Designing a minibinder for a putative transcriptional regulator from Legionella geestiana

The site on this putative Legionella geestiana regulator is a largely helical surface where leucines, isoleucines and aromatic rings lie among aspartates, serines and an arginine. A binder has to cover the greasy parts without stranding polar groups. The structures and binding effects below are plausible, but all are computed and none measured.

Target: MDPTVLPAAFAARLKDAMLACGHQSQRSTSGVCIHKLAEISGHSVQICRKYLRGETIPDPSKVLEIALKLGVAPGWLLFGELAGTFQIPPNSLVIDKTVLHHVFRRAVALCAVAPPSMNIPLFLSDLVNDLANLEVEDSQSERIVDIAFSSAKYFNVPLPAEA

Starting binder, 76 residues: QRRRRRRERRRRRRTIKMLKRLARKFMRKYKGKKLGKLAAAFFPAVSAALKISESAEVAIAVYKIIARRFERALLQ

Backbone model:
């Protein structure tokens, strides 16, 4: 295992988190505002350059502080995909229960009006999979489900090979 | 508060314009193929969904759902 990979990976995630918060900088070789990182971390600009160059990683308590101020999970910032990785099995998904319940409410209504040719189980399983892969605020999730169901009629357009 | 709402509305409008351009490009790419009726339904489905999407984030999410649905149809 190459010990230099961990600090470089931390630097990449730190940059991504800073860009997500709008802390880009055209003047910096790292692409992010080093002075903002110094403000967030309480460290000198010199130390923050080391973090961004992938030369060192802060103490875990400092990683927690930085992560909270950037709105990311500290475990993700420190470990990336390995933090809490383990493992949704390959044929599985994670979905919010309130979103899933709303999908079920709309599915019952769809069954009452859907044409007999509609593959409702496939439509629902594909929709749930797509919703599980989206990152949206909780307040918007039901609206997205509603709009997805309103578009259901367009998914049943017959292919032109028949007459 | 009012400035934030105006900025959000402008962002929504720009996003919907971009998504409609992407949808037209998608439709032109597949026009005339064996999925002609399916491809012809793509832009109406996107346009109807975007019309009722109240934010940029909702519009992007809904576009992804619709586009992925049509991609699956193309691969089957």
């Amino acid at each position: 295992m190459d010990p230099t990979v961990l600090p470089a990976a931390f630097a990449a995630r730190l940059k991504d988190a800073m860009l997500a918060c709008g802390h880009q900088s055209q003047r910096s070789t790292s692409g992010v505002c080093i002075h903002k990182l110094a403000e967030i971390s309480g460290h000198s600009v010199q130390i923050c350059r080391k973090y961004l160059r992938g030369e060192t990683i802060p103490d875990p308590s400092k990683v927690l502080e930085i992560a909270l101020k950037l709105g990311v999970a500290p475990g993700w910032l420190l470990f990336g995909e390995l933090a809490g990785t383990f493992q949704i099995p390959p044929n599985s998904l994670v979905i919010d229960k309130t979103v899933l319940h709303h999908v079920f409410r709309r599915a019952v209504a769809l069954c009452a009006v859907a044409p007999p040719s509609m593959n409702i189980p496939l439509f629902l399983s594909d929709l749930v999979n797509d919703l599980a892969n989206l990152e949206v605020e909780d307040s918007q999730s039901e609206r997205i489900v509603d709009i997805a169901f309103s578009s259901a009629k367009y998914f049943n357009v017959p292919l032109p090979a028949e007459a | 508060q009012r400035r934030r709402r105006r900025r959000e509305r402008r962002r929504r409008r720009r996003t919907i314009k971009m998504l409609k351009r992407l949808a037209r490009k998608f439709m032109r790419k597949y026009k005339g193929k064996k999925l002609g009726k399916l491809a012809a339904a793509f832009f109406p489905a996107v346009s109807a969904a975007l019309k009722i999407s109240e934010s940029a984030e909702v519009a992007i999410a809904v576009y992804k759902i619709i586009a992925r649905r049509f991609e699956r149809a193309l691969l089957q």

Residues numbered above 100 belong to the target, and the rest to the binder, which docks mainly through its second and third helices. Each design is built on, and compared with, the best so far, called the working design.

We begin with K37->I, replacing a helix 2 lysine that rests on target P160. This binder should bind far less avidly than the starting one. It has no reliable docked position, which the loss of that peripheral contact hardly explains.

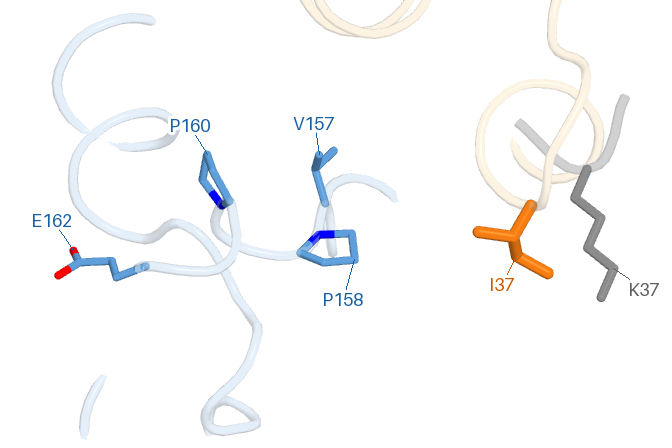
K37->I near target V157, P158 and P160, with the old side chain gray, the new one orange and target residues blue. Throughout, dashed lines are the polar contacts of just the one model drawn; the text follows the consensus of the predictions, so the two can differ.

In K64->G/R68->E, both on helix 3, the lysine lies against L134 and the arginine grazes D130. Association is predicted to be strongly disfavored, and no clear binding mode emerges. Glycine may loosen the helix, and glutamate may repel D130.

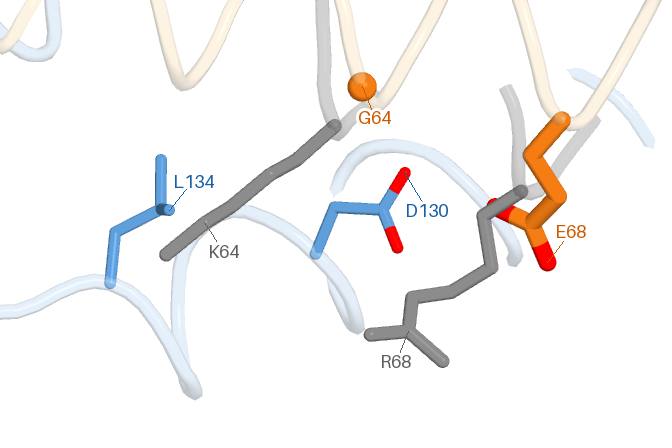
K64->G/R68->E beside target D130 and L134.

I52->Q changes a helix 2 residue that contacts I147 and hydrogen-bonds through its backbone to R143. Put simply, the binder is expected to stick more tightly, and this becomes the working design. Glutamine keeps both interactions and adds a hydrogen bond to S150, while binder A48 settles against Y154. A long side chain with a polar tip seems to suit this boundary between greasy and polar surface.

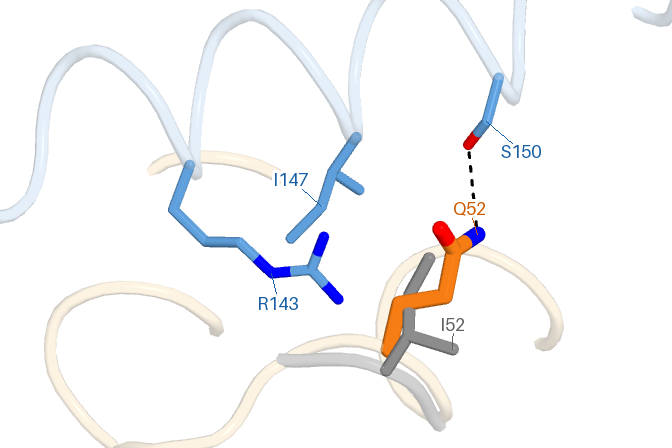
I52->Q with target R143, I147 and S150.

Next comes A48->H/R68->N/A73->L. A48 touches Y154, R68 brushes D130 and L134, and A73 has no lasting contact. The binder should bind more avidly, so all three mutations are kept. H48 hydrogen-bonds to S150, including its backbone, and lies against S151 and Y154. N68 hydrogen-bonds to D130, and L73 reaches F155. Any of these could contribute.

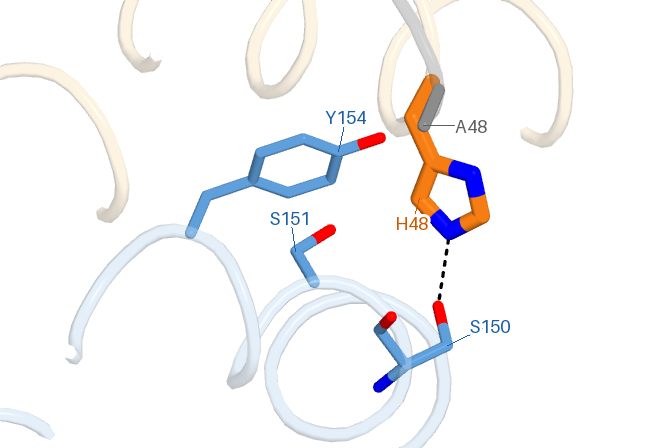
A48->H with target S150, S151 and Y154.

A41->G/A45->M alters two helix 2 alanines, the first skimming Y154 and V157, the second set against Y154. Modelled association is strongly disfavored. M45 touches Y154 and F155, but G41 makes no lasting contact, binder P44 leaves Y154, and H48 loses its bonds to S150. Methionine may wedge the helix away, or glycine may destabilize it.

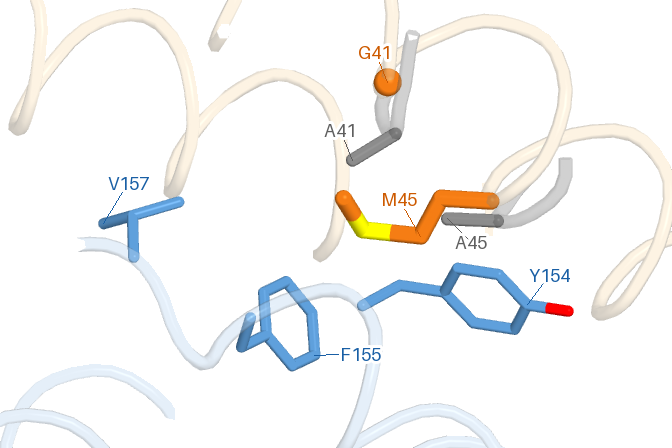
A41->G/A45->M with target Y154, F155 and V157.

In R69->I/F70->L/L73->A, all three original residues touch F155, and R69 also contacts F123 and forms a salt bridge with D126. The binder is predicted to stick much less tightly. I69 and L70 still reach F155, but A73 does not, and the salt bridge goes. Farther off, binder S55 loses its bond to Q140 and V58 leaves I144, suggesting that the combined trimming shifts the whole helix.

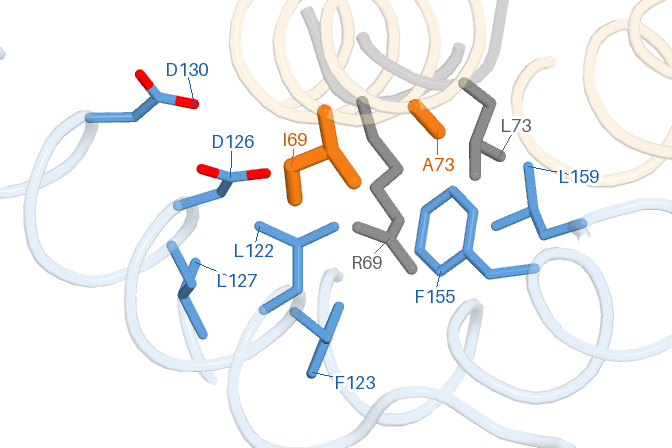
R69->I and L73->A with target F123, D126 and F155.

R72->Y replaces an arginine that pairs with D126 and D130. This binder should bind less avidly than the working design. Tyrosine leans on L122 instead, and binder residues I65, N68 and R69 lose packing on L134, D130 and F123, respectively. A neutral ring is probably a poor substitute for positive charge beside these aspartates.

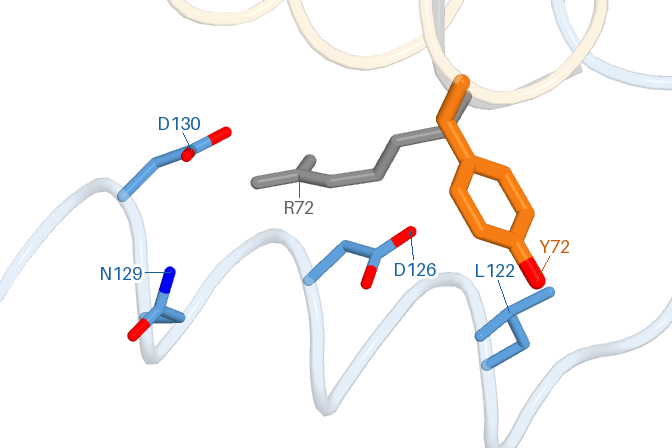
R72->Y with target L122, D126 and D130.

For A49->I/E57->A, the alanine only grazes I147 and S151, and the glutamate only grazes Q140. Predicted association is on par with the working design, which stays. I49 now rests on I147 and A57 remains marginal, so the extra hydrophobic contact apparently buys little.

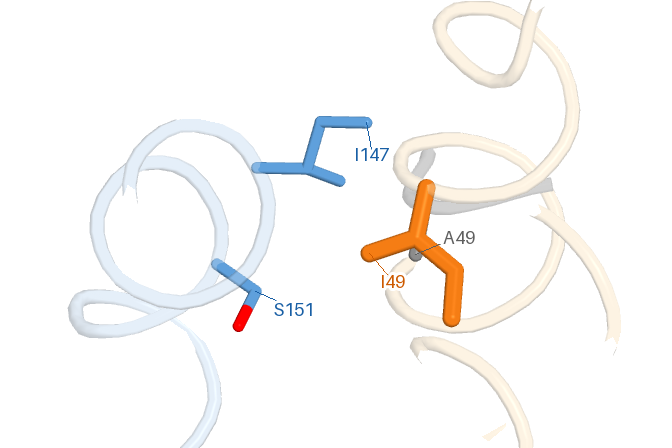
A49->I with target I147 and S151.

A49->Y/E57->Y/R72->D changes those same lightly engaged positions, along with the arginine bridging D126 and D130. The binder is expected to stick far less tightly, and no dependable complex is modelled. Aspartate facing aspartates is a likely cause, though the bulky tyrosines could also interfere.

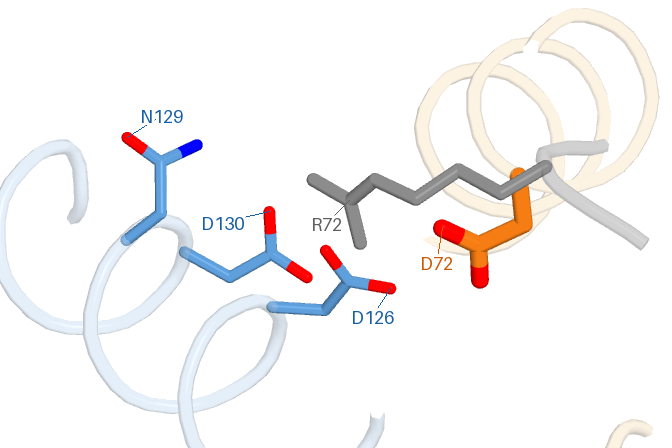
R72->D laid onto the working design's pose, with target D126, N129 and D130.

I65->K replaces a helix 3 isoleucine nestled against L127 and L134. This binder should bind much less avidly. It finds no convincing pose, presumably because burying a charge among leucines is costly.

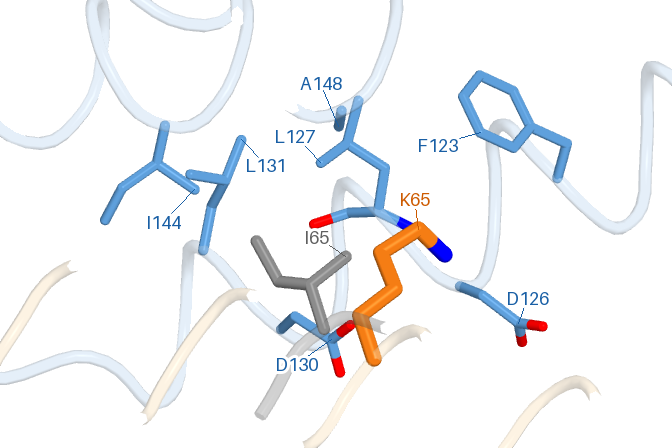
I65->K amid target L127, L131, I144 and A148.

In P44->A/F70->L, the proline touches Y154 and the phenylalanine touches F155. Association is predicted to be favored, making this the working design. A44 keeps the Y154 contact, while L70 scarcely reaches F155, which binder F42 now meets. H48 gains a hydrogen bond to Y154 and gives up the one to the S150 backbone. R69 loses its D126 salt bridge, so that pairing looks dispensable. Removing proline may regularize helix 2, and leucine may allow repacking, but their effects cannot be separated.

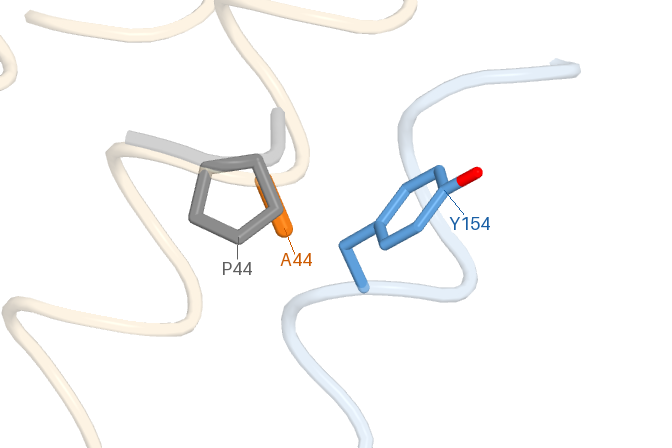
P44->A beside target Y154.

E54->N changes a loop glutamate that forms a salt bridge with R143. The binder is expected to stick about as before, and the mutation is not kept. Asparagine still lies against R143, suggesting that the charge pair adds little.

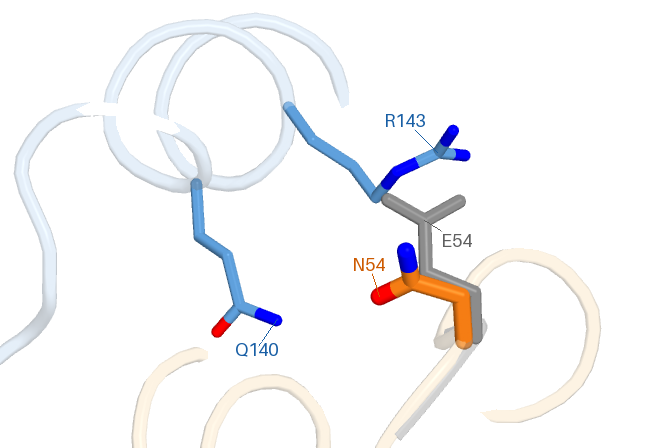
E54->N with target Q140 and R143.

K33->P/E57->A combines a loop lysine lacking steady target contact with the glutamate skimming Q140. This binder should bind about as avidly as the working design, which stands. Neither new residue engages the target appreciably, and the loss of a hydrogen bond from R69 to the A152 backbone has no evident cost.

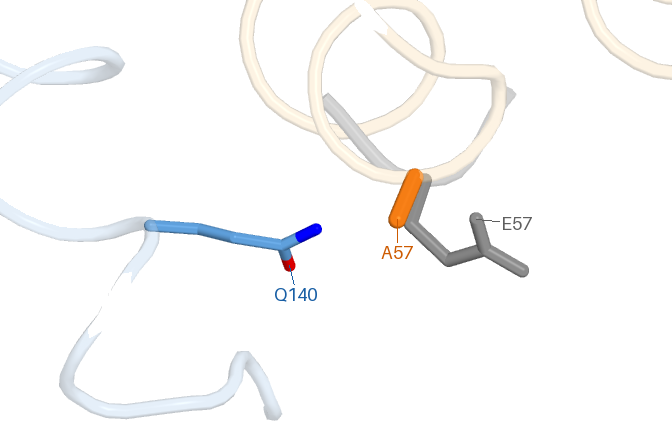
E57->A, from the paired mutation, beside target Q140.

E57->A alone isolates that lightly touching glutamate. Computed association is again on par, so it is not adopted. Alanine also just grazes Q140, consistent with a position at the rim.

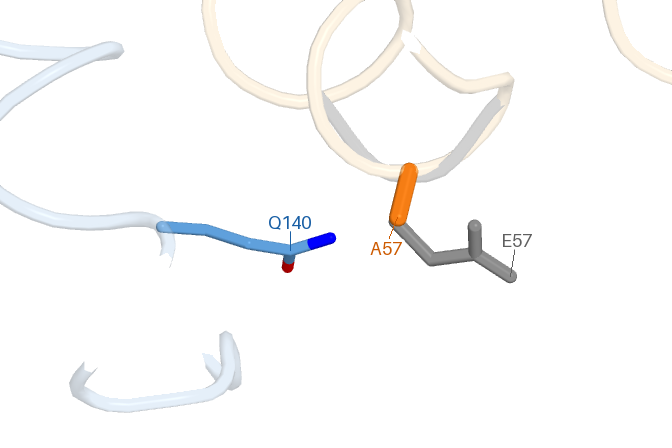
E57->A on its own, beside target Q140.

In A44->I/E54->P/R69->L, the alanine touches Y154, the glutamate pairs with R143, and the arginine contacts F123 and F155 while bonding to the A152 backbone. The binder is predicted to stick much less tightly. I44 keeps Y154, P54 hardly touches the target, and L69 retains only F155. The H48 bond to S150, the S55 bond to Q140 and I65's contact with A148 also vanish. Losing arginine's reach may matter, as may added bulk at 44 or a stiffer loop.

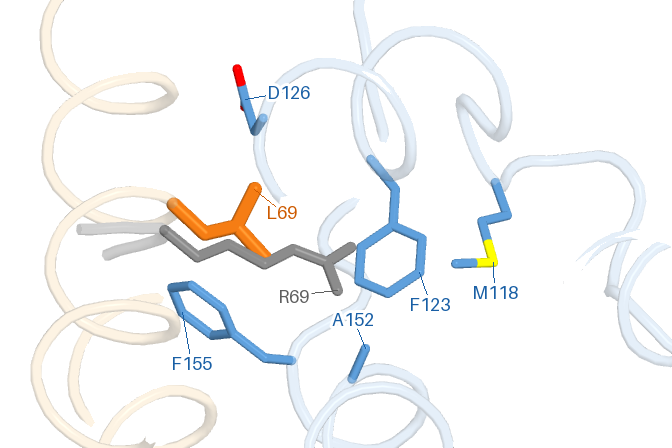
R69->L with target F123, A152 and F155.

M18->R changes a helix 1 methionine with no steady target contact. This binder should bind about as avidly, leaving the working design unchanged. Arginine stays clear of the target too, which probably explains the indifference.

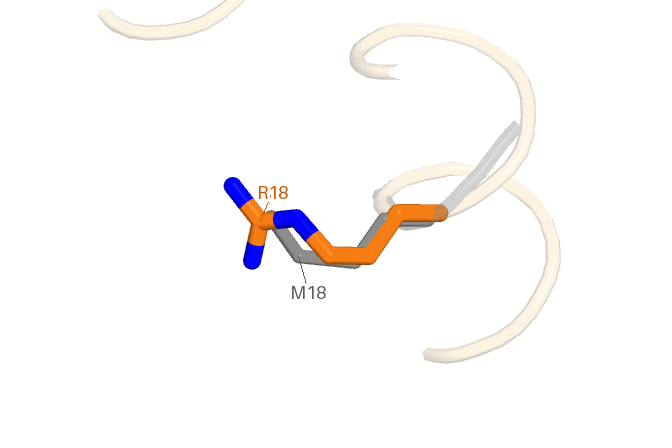
M18->R, with no target residue close enough to draw.

In K37->I/K64->T, K37 by now has no lasting contact and K64 only brushes L134. Predicted association is on par, and neither mutation is kept. I37 meets V157 and T64 meets L134. Since K37->I was so damaging in the starting binder, its effect apparently depends on the surrounding sequence.

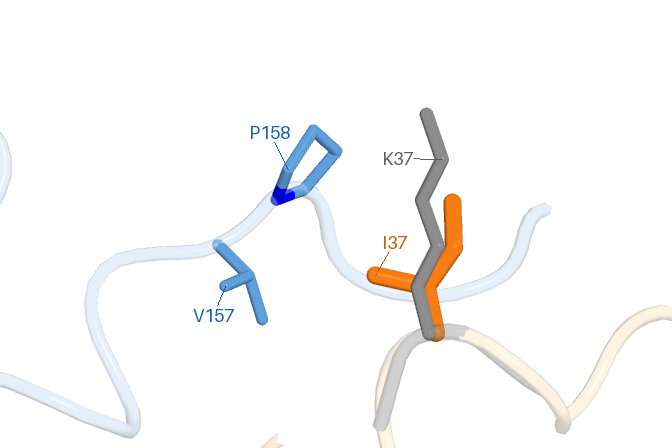
K37->I with target V157 and P158.

K34->W/H48->Q changes a loop lysine without steady contact and the histidine that lies across S150, S151 and Y154, hydrogen-bonding to S150 and Y154. The binder is expected to stick far less tightly. W34 stays off the target, and Q48 holds only Y154, although Q52 picks up a bond to S150. The missing histidine ring is the likelier cause, but an indirect effect of tryptophan is possible.

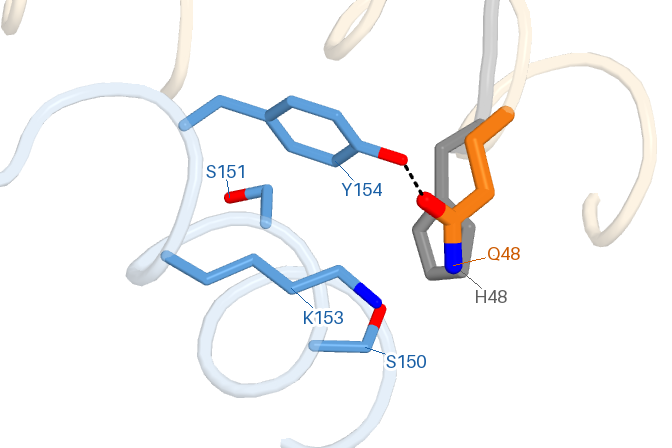
H48->Q with target S150, S151 and Y154.

The best design overall carries P44->A/A48->H/I52->Q/R68->N/F70->L/A73->L. It is predicted to bind far better than the start, with a confidently modelled interface.

Final binder: QRRRRRRERRRRRRTIKMLKRLARKFMRKYKGKKLGKLAAAFFAAVSHALKQSESAEVAIAVYKIIANRLERLLLQ

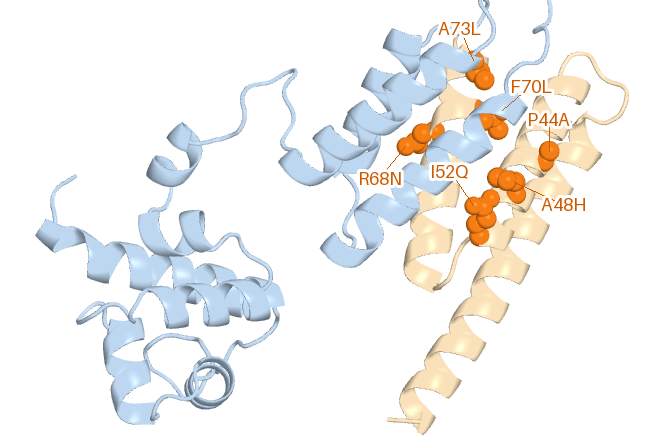
The final complex, with the target pale blue, the binder pale orange and side chains that differ from the start as orange spheres.

The predictions favor a hydrophobic stripe on binder helix 3, with V58, A61, V62 and especially I65 covering target L127, L134, I144 and I147. Binder L38, F42, I66 and L73 gather around F155, and alanines at 44 and 45 sit against Y154. Around these, they favor well-placed polar groups: histidine at 48 for S150 and Y154, glutamine at 52 beside I147, S55 for Q140, asparagine at 68 for D130, a long arginine at 69 for F123 and F155, and arginine at 72 for D126 and D130. Positions 18, 33, 54 and 57 tolerate some change. The main things to avoid are a charge at 65 and a loss of positive charge at 72. Acids facing D130, glycines in the contact helices, bulk at 44 or 45 and shorter hydrophobes at 69 are also suspect, though each appears only alongside other mutations.